Substitutions in a minibinder against a Pseudomonas DUF7660 protein

The target was a DUF7660 domain-containing protein from Pseudomonas, with this sequence: MATDLYALAEQVEDEAGFLRFLAALAADWEEDRRLAAANPPKPFGPSPLGWENGSIGGFLDAAATWGEDSRDGLPGYSRPENAWRRAAQLMLAGKFYE

The starting design was an 80-residue minibinder: SLARLRRAFERLAREALRRGGLSEAEARAFYRNAKRDGASVWEIAVVAKSVREELGLDRAYREFIKVFKEMRREERRARQ

Computed backbone of the complex, before any changes:
């Protein structure tokens, strides 16, 4: 069962919440890899759970770039004041942002 | 407008499909032209992804995004 990582990130209020989010994100990656191995996507196709960045460097670059782009907000996104929630959102962007 | 940008990317991606690929030069040109016409980098990325999601032009998308990320990194380095 896929976790709604967007909703989970929105609920982060403190370090404990952030650590739970990180664990959920890591589990989401492992499930994505399992699903892809069992049923390989077509060439150039999306991963099963929407991971666009599959290397450590790519993940970190995506999080940093999204952080710069969203510094003052984006359409559909309001930057929270809570630093742990913001950090969870940066980590989530590492998964999907390009 | 976003609609104009989307049509331009769709044309690029469909032509790339017909030829069997999108060249780095074409991708760089699209990026520069879109920026010159006033598109933000966020708008460019959203348009490319929506075309991939709606029309399934996955290869052109991946080839473009590779170049797009590189150009974004070049711009970031230039600010330092």
């Amino acid at each position: 069962m896929a976790t709604d990582l967007y909703a989970l990130a929105e609920q982060v209020e403190d370090e404990a919440g952030f650590l739970r989010f990180l664990a959920a994100l890591a589990a989401d990656w492992e499930e994505d890899r399992r699903l892809a191995a069992a049923n390989p996507p077509k060439p150039f196709g999306p991963s099963p759970l929407g991971w666009e960045n599959g290397s450590i460097g790519g993940f970190l670059d995506a999080a940093a770039t999204w952080g710069e782009d969203s510094r003052d907000g984006l359409p559909g996104y309001s930057r929270p004041e809570n630093a742990w929630r913001r950090a969870a959102q940066l980590m989530l962007a590492g998964k999907f942002y390009e | 407008s976003l609609a104009r940008l989307r049509r331009a990317f769709e044309r690029l991606a469909r032509e790339a499909l017909r030829r069997g690929g999108l060249s780095e030069a074409e991708a760089r040109a699209f990026y520069r032209n879109a920026k010159r016409d006033g598109a933000s980098v966020w708008e460019i990325a959203v348009v490319a992804k929506s075309v991939r999601e709606e029309l399934g032009l996955d290869r052109a998308y991946r080839e473009f995004i590779k170049v797009f990320k590189e150009m974004r990194r070049e711009e970031r380095r230039a600010r330092q």

The binder met the target through its third and fourth helices. From helix 3, W42 lay against target loop residues L74 and P75, while K49 and R52 paired with target E52. Helix 4 began beside target F44, surrounded the target's last residue, E98, and ended in arginines facing the acidic D61, E68 and D69 of a target helix.

All structures and binding effects described here were computed, and none is an experimental finding. Each mutant was made from the working design, meaning the best so far, and compared with it.

Mutant 1. Carrying W42F/R59F, the modelled complex appeared less stable than that of the starting design. Binder W42 had rested on target L74 and P75, and binder R59 on target F44. Phenylalanine offers less surface than tryptophan and lacks arginine's charge, but the mutant could not be placed reliably on the target, so the cause remained open.

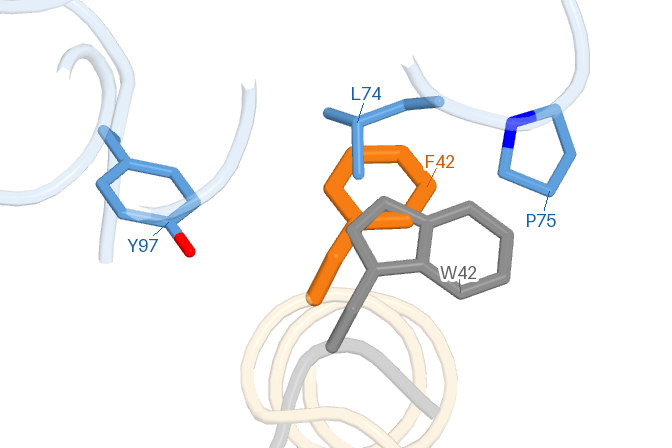
W42F is shown near target L74, P75 and Y97, with the old side chain gray, the new one orange and the target's residues blue. In every panel, a dashed line is a polar contact in that particular model; the discussion ignores those that don't recur across predictions.

Mutant 2. Swapping in F68K was predicted to make a far stronger binder. The phenylalanine on helix 4 had only leaned against target E98, whereas lysine donated a hydrogen bond to its backbone. An amine probably suited this acidic chain end better than a nonpolar ring. Elsewhere, binder R72 gained a salt bridge to target E68, and binder R73 lost one to target D61. The mutant became the working design.

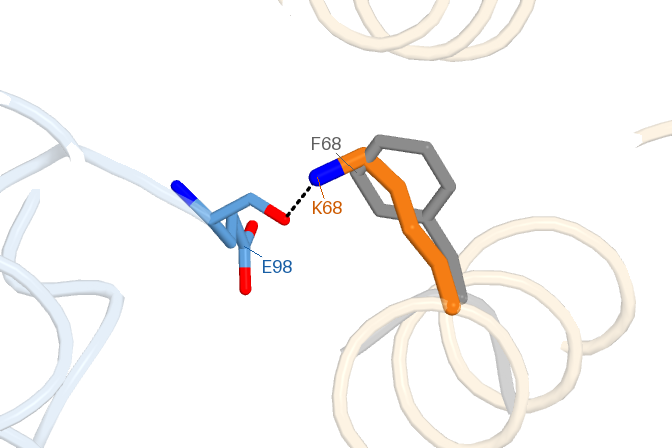
F68K is shown beside target E98.

Mutant 3. When introduced into this binder, I65S impaired predicted binding. Both side chains touched target E98 from helix 4, and binder R72 even picked up a contact with target T65. The contacts alone did not explain the loss, though the small, polar serine may have covered less of E98 than isoleucine had.

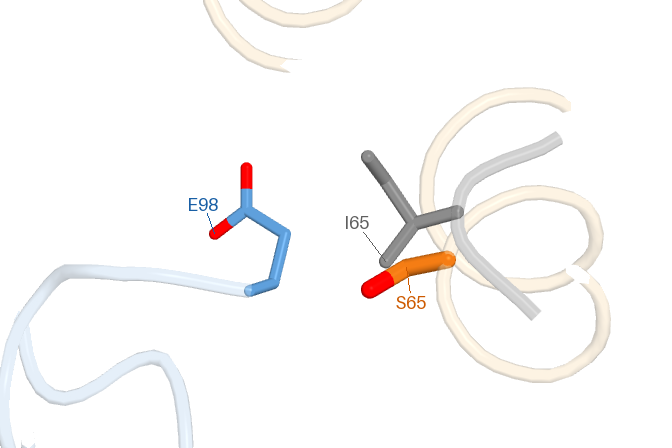
I65S is shown next to target E98.

Mutant 4. For Y61F, the computed verdict on binding was a large impairment. The ring on helix 4 still lay against target E98, but without the hydroxyl its hydrogen bond to that residue was gone. Because the two side chains differ only by this group, the bond was the likely source of tyrosine's advantage.

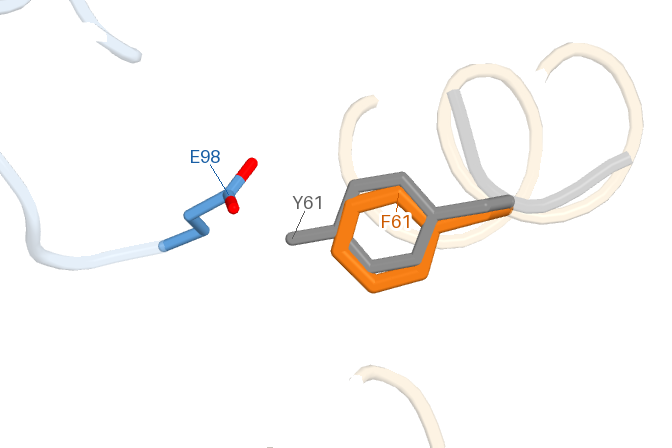
Y61F is shown with target E98.

Mutant 5. The R52K/R59L mutant looked like a far worse binder in the predictions. Binder R52, on helix 3, had formed a salt bridge with target E52, and binder R59 had touched target F44. No dependable arrangement emerged for the mutant. Lysine keeps the charge but lacks arginine's broad hydrogen-bonding head, which may have mattered, although the leucine could also have been responsible.

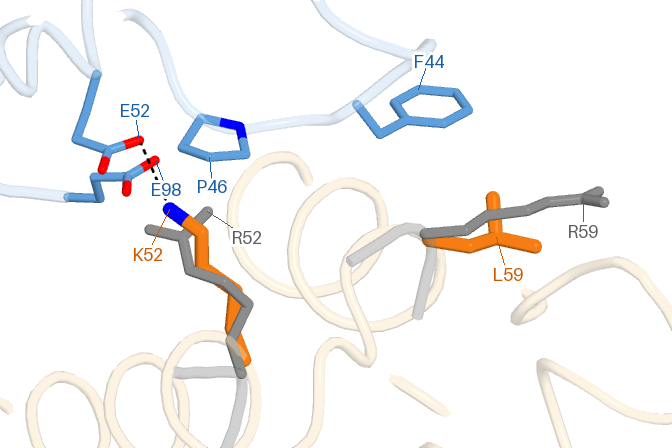
R52K/R59L is shown among target F44, P46, E52 and E98.

Mutant 6. The predicted outcome of A45Y/R59E was a gain in binding. Alanine on helix 3 had scarcely reached target Y97, while tyrosine lay against target Y97 and E98 and hydrogen-bonded to the backbone of F96. Glutamate on helix 4 kept the contact with target F44, and binder R52 added one with target P46. Filling the space at position 45 seemed the likelier cause, but the pair did not separate the two effects. Both substitutions were carried forward.

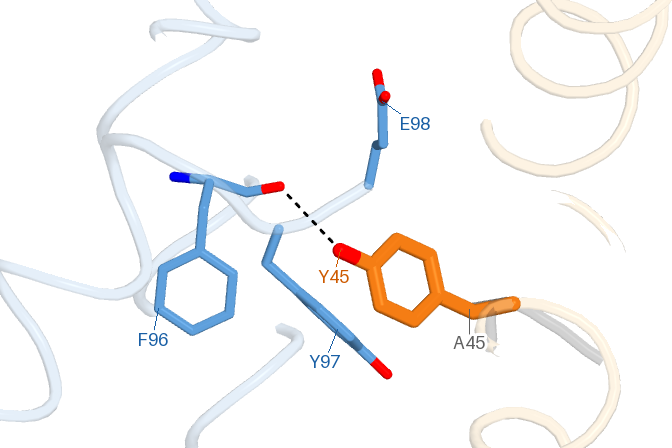
A45Y is shown beside target F96, Y97 and E98.

Mutant 7. With Y61E/R62V, the modelled complex appeared far less stable. Binder Y61 had hydrogen-bonded to target E98, and binder R62 had bridged target E52 and E98 while resting on F44. The mutant's placement was uncertain, but adding an acid and removing a positive charge beside two glutamates plausibly turned attraction into repulsion.

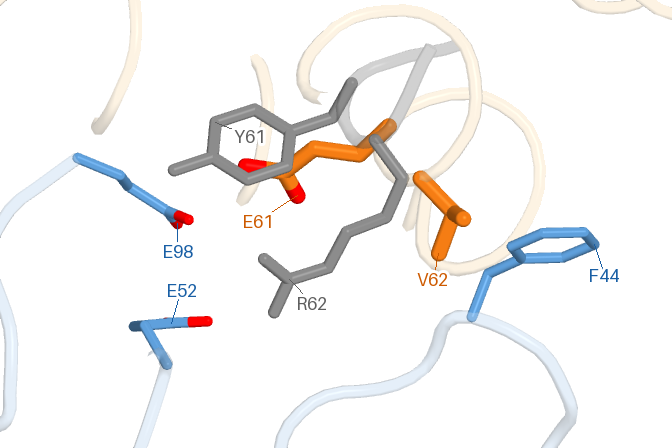
Y61E/R62V is laid onto the earlier design's pose, with target F44, E52 and E98.

Mutant 8. Swapping in R52W left a much weaker predicted binder. Arginine had paired with target E52 and touched P46, whereas tryptophan made no lasting contact with the target. Binder D58 also lost its contact with target G45, and binder K69 its salt bridge to target E98. The bulky, neutral ring could not replace the charge pair and may have unsettled the surrounding interface.

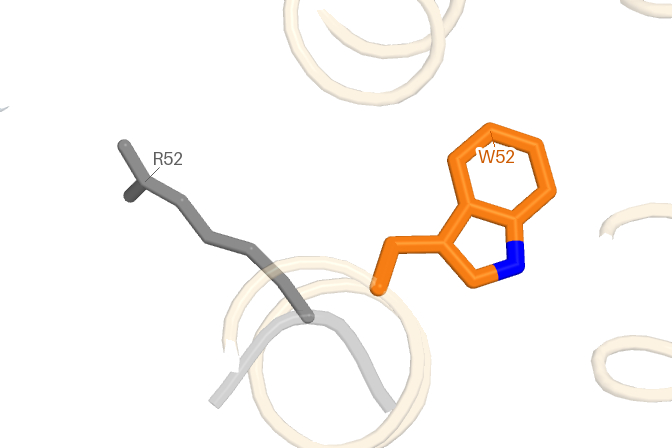
R52W is shown with the old binder laid onto the new pose.

Mutant 9. Introducing K68F greatly impaired computed binding. The restored phenylalanine only grazed target E98, giving up lysine's backbone hydrogen bond, and binder R72 lost its salt bridge to target E68. This reversal of mutant 2 showed that the preference for lysine held with Y45 and E59 in the binder.

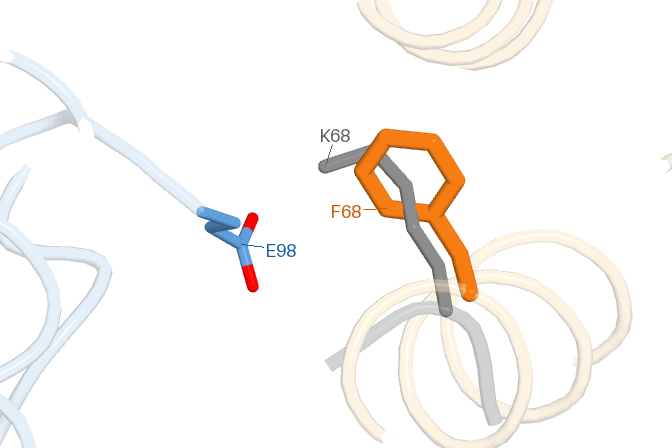
K68F is shown next to target E98.

Mutant 10. For E59D/R76G, the predicted verdict was impaired binding. Aspartate still touched target F44, but glycine abandoned the arginine's salt bridges to target D61 and E68 and its hydrogen bond to T65. Binder R72 gained a contact with T65, while binder K69 lost its hydrogen bond to target N53 and its salt bridge to E98. Glycine, which also tends to loosen helices, was the likelier culprit, though it was not tested alone.

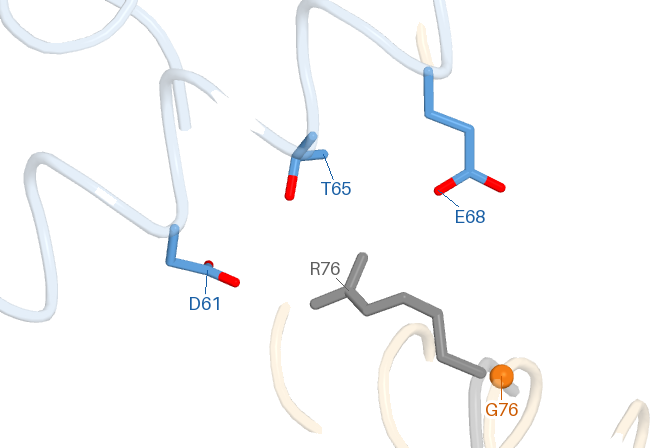
R76G is shown with target D61, T65 and E68.

Mutant 11. In the predictions, V41A looked like a better binder than the working design. Valine on helix 3 had just brushed target D69, and alanine brushed both D69 and Y97. Binder R72 lost its salt bridge to target E68, so the contacts did not account for the gain. A smaller side chain may simply have fitted more easily. The substitution joined the working design.

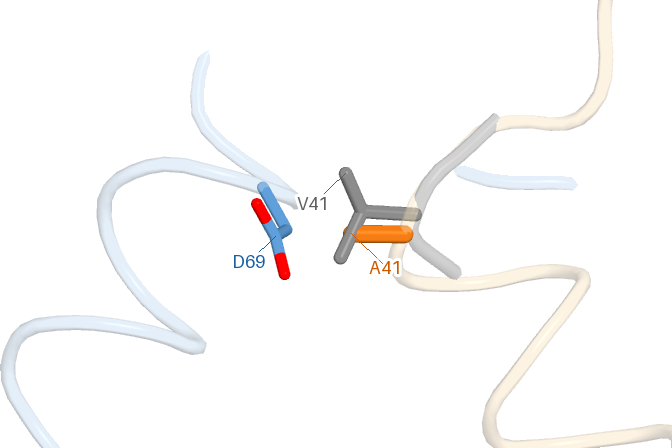
V41A is shown near target D69.

Mutant 12. The computed outcome of R72K/R76N was a loss of binding. On helix 4, lysine preserved the salt bridge to target D69 and added a contact with T65. Asparagine kept none of binder R76's links to target D61, T65 and E68, and binder R79 also let go of E68. As in mutant 10, this suggested that the acidic helix favored a long, positive side chain at binder position 76, without isolating that effect.

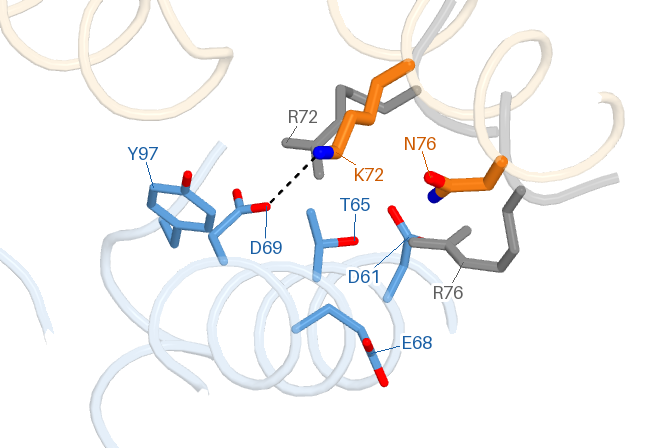
R72K/R76N is shown with target D61, T65, E68, D69 and Y97.

Mutant 13. Carrying Y45Q, the predicted complex appeared less stable. Glutamine still touched target Y97 and E98 but missed the hydrogen bond to the F96 backbone, and binder R52 lost contact with target P46. This single substitution supported a role for the tyrosine itself, whose rigid ring probably held the hydroxyl within reach of that backbone.

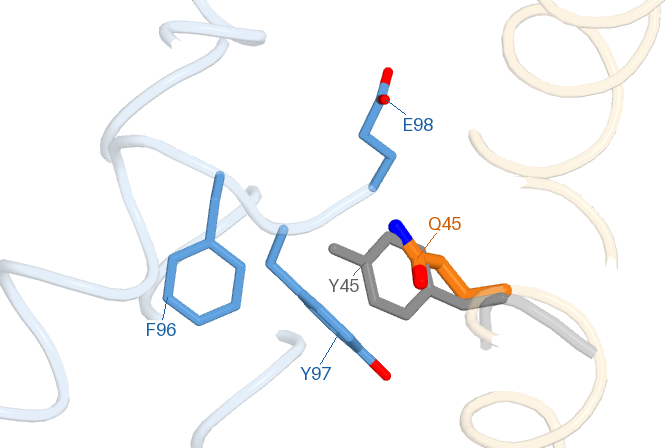
Y45Q is shown beside target F96, Y97 and E98.

Mutant 14. Swapping in I65K/R72H was predicted to leave a far weaker binder. Binder I65 had pressed against target E98, and binder R72 had paired with target D69. The mutant gave no trustworthy pose from which to read new contacts. Histidine, shorter and mostly neutral, may have lost the salt bridge, and lysine may have fitted poorly among the binder's nearby positive charges.

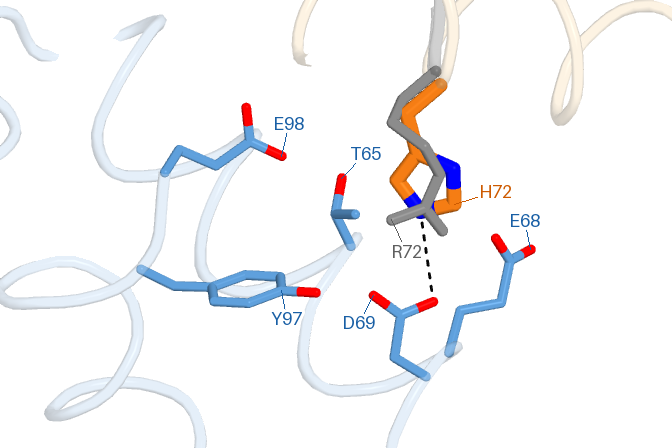
R72H is shown with target T65, E68, D69, Y97 and E98.

Mutant 15. When introduced into the working design, W42L impaired modelled binding. Tryptophan had spanned target L74, P75 and Y97, while leucine reached only L74 and Y97. Breadth as well as hydrophobicity therefore seemed to matter on this loop surface, a reading consistent with the phenylalanine in mutant 1.

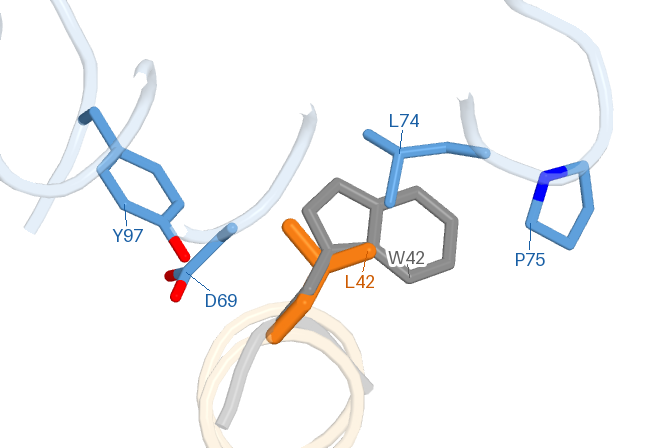
W42L is shown near target D69, L74, P75 and Y97.

Mutant 16. For A41W/I65N, the computed verdict was a severe impairment of binding. Binder A41 had lightly touched target D69 and Y97, and binder I65 had lain against target E98. The mutant could not be positioned with confidence. Crowding by tryptophan and poorer packing by asparagine would fit mutants 11 and 3, but either substitution could have dominated.

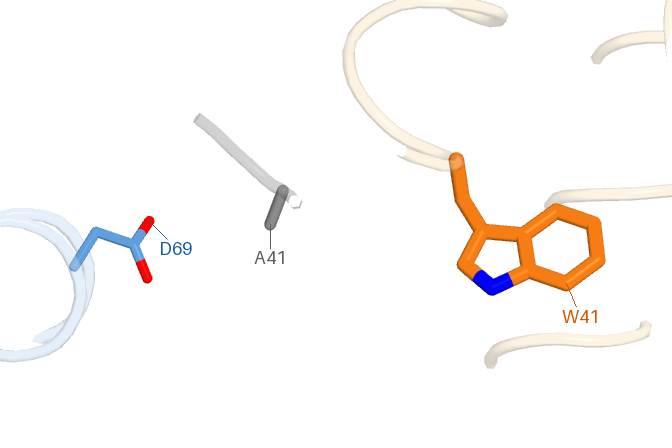
A41W is laid onto the earlier design's pose, beside target D69.

The best design was mutant 11, which carried V41A/A45Y/R59E/F68K and was predicted to bind far better than the start, with a confidently modelled interface: SLARLRRAFERLAREALRRGGLSEAEARAFYRNAKRDGASAWEIYVVAKSVREELGLDEAYREFIKVKKEMRREERRARQ

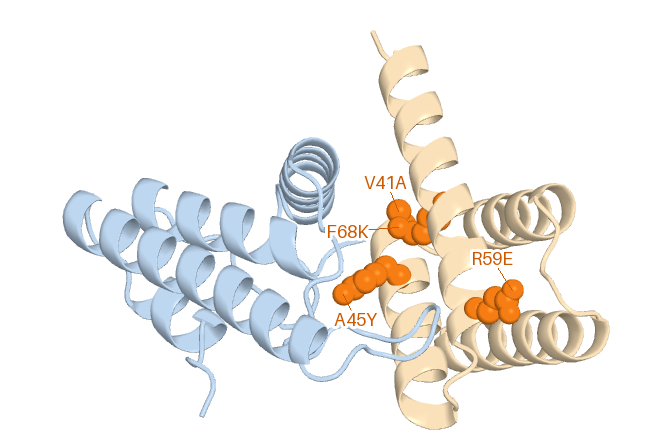
The whole final complex is shown with the target pale blue, the binder pale orange and the side chains that differ from the start as orange spheres.

Overall, the predictions favored a binder that surrounded the target's chain end with hydrogen-bond donors and positive charge. The clearest preferences were for binder Y61 and K68, bonding to target E98, and binder Y45, reaching the backbone of target F96. Binder I65 supplied packing there, and R62 and K69 added salt bridges, though neither of those two was tested alone. On the target's other loops, the predictions favored binder R52 opposite E52 and the broad W42 over L74 and P75.

Small alanine was preferred at binder position 41. Arginines at 72 and 76 appeared to suit the target's acidic helix, although that evidence came from paired substitutions, which also left the preference at 59 unsettled. The predictions argued against phenylalanine at 61 or 68, tryptophan at 52, smaller side chains at 42, 45 or 65, and combinations that removed the binder's arginines from the acidic residues they paired with.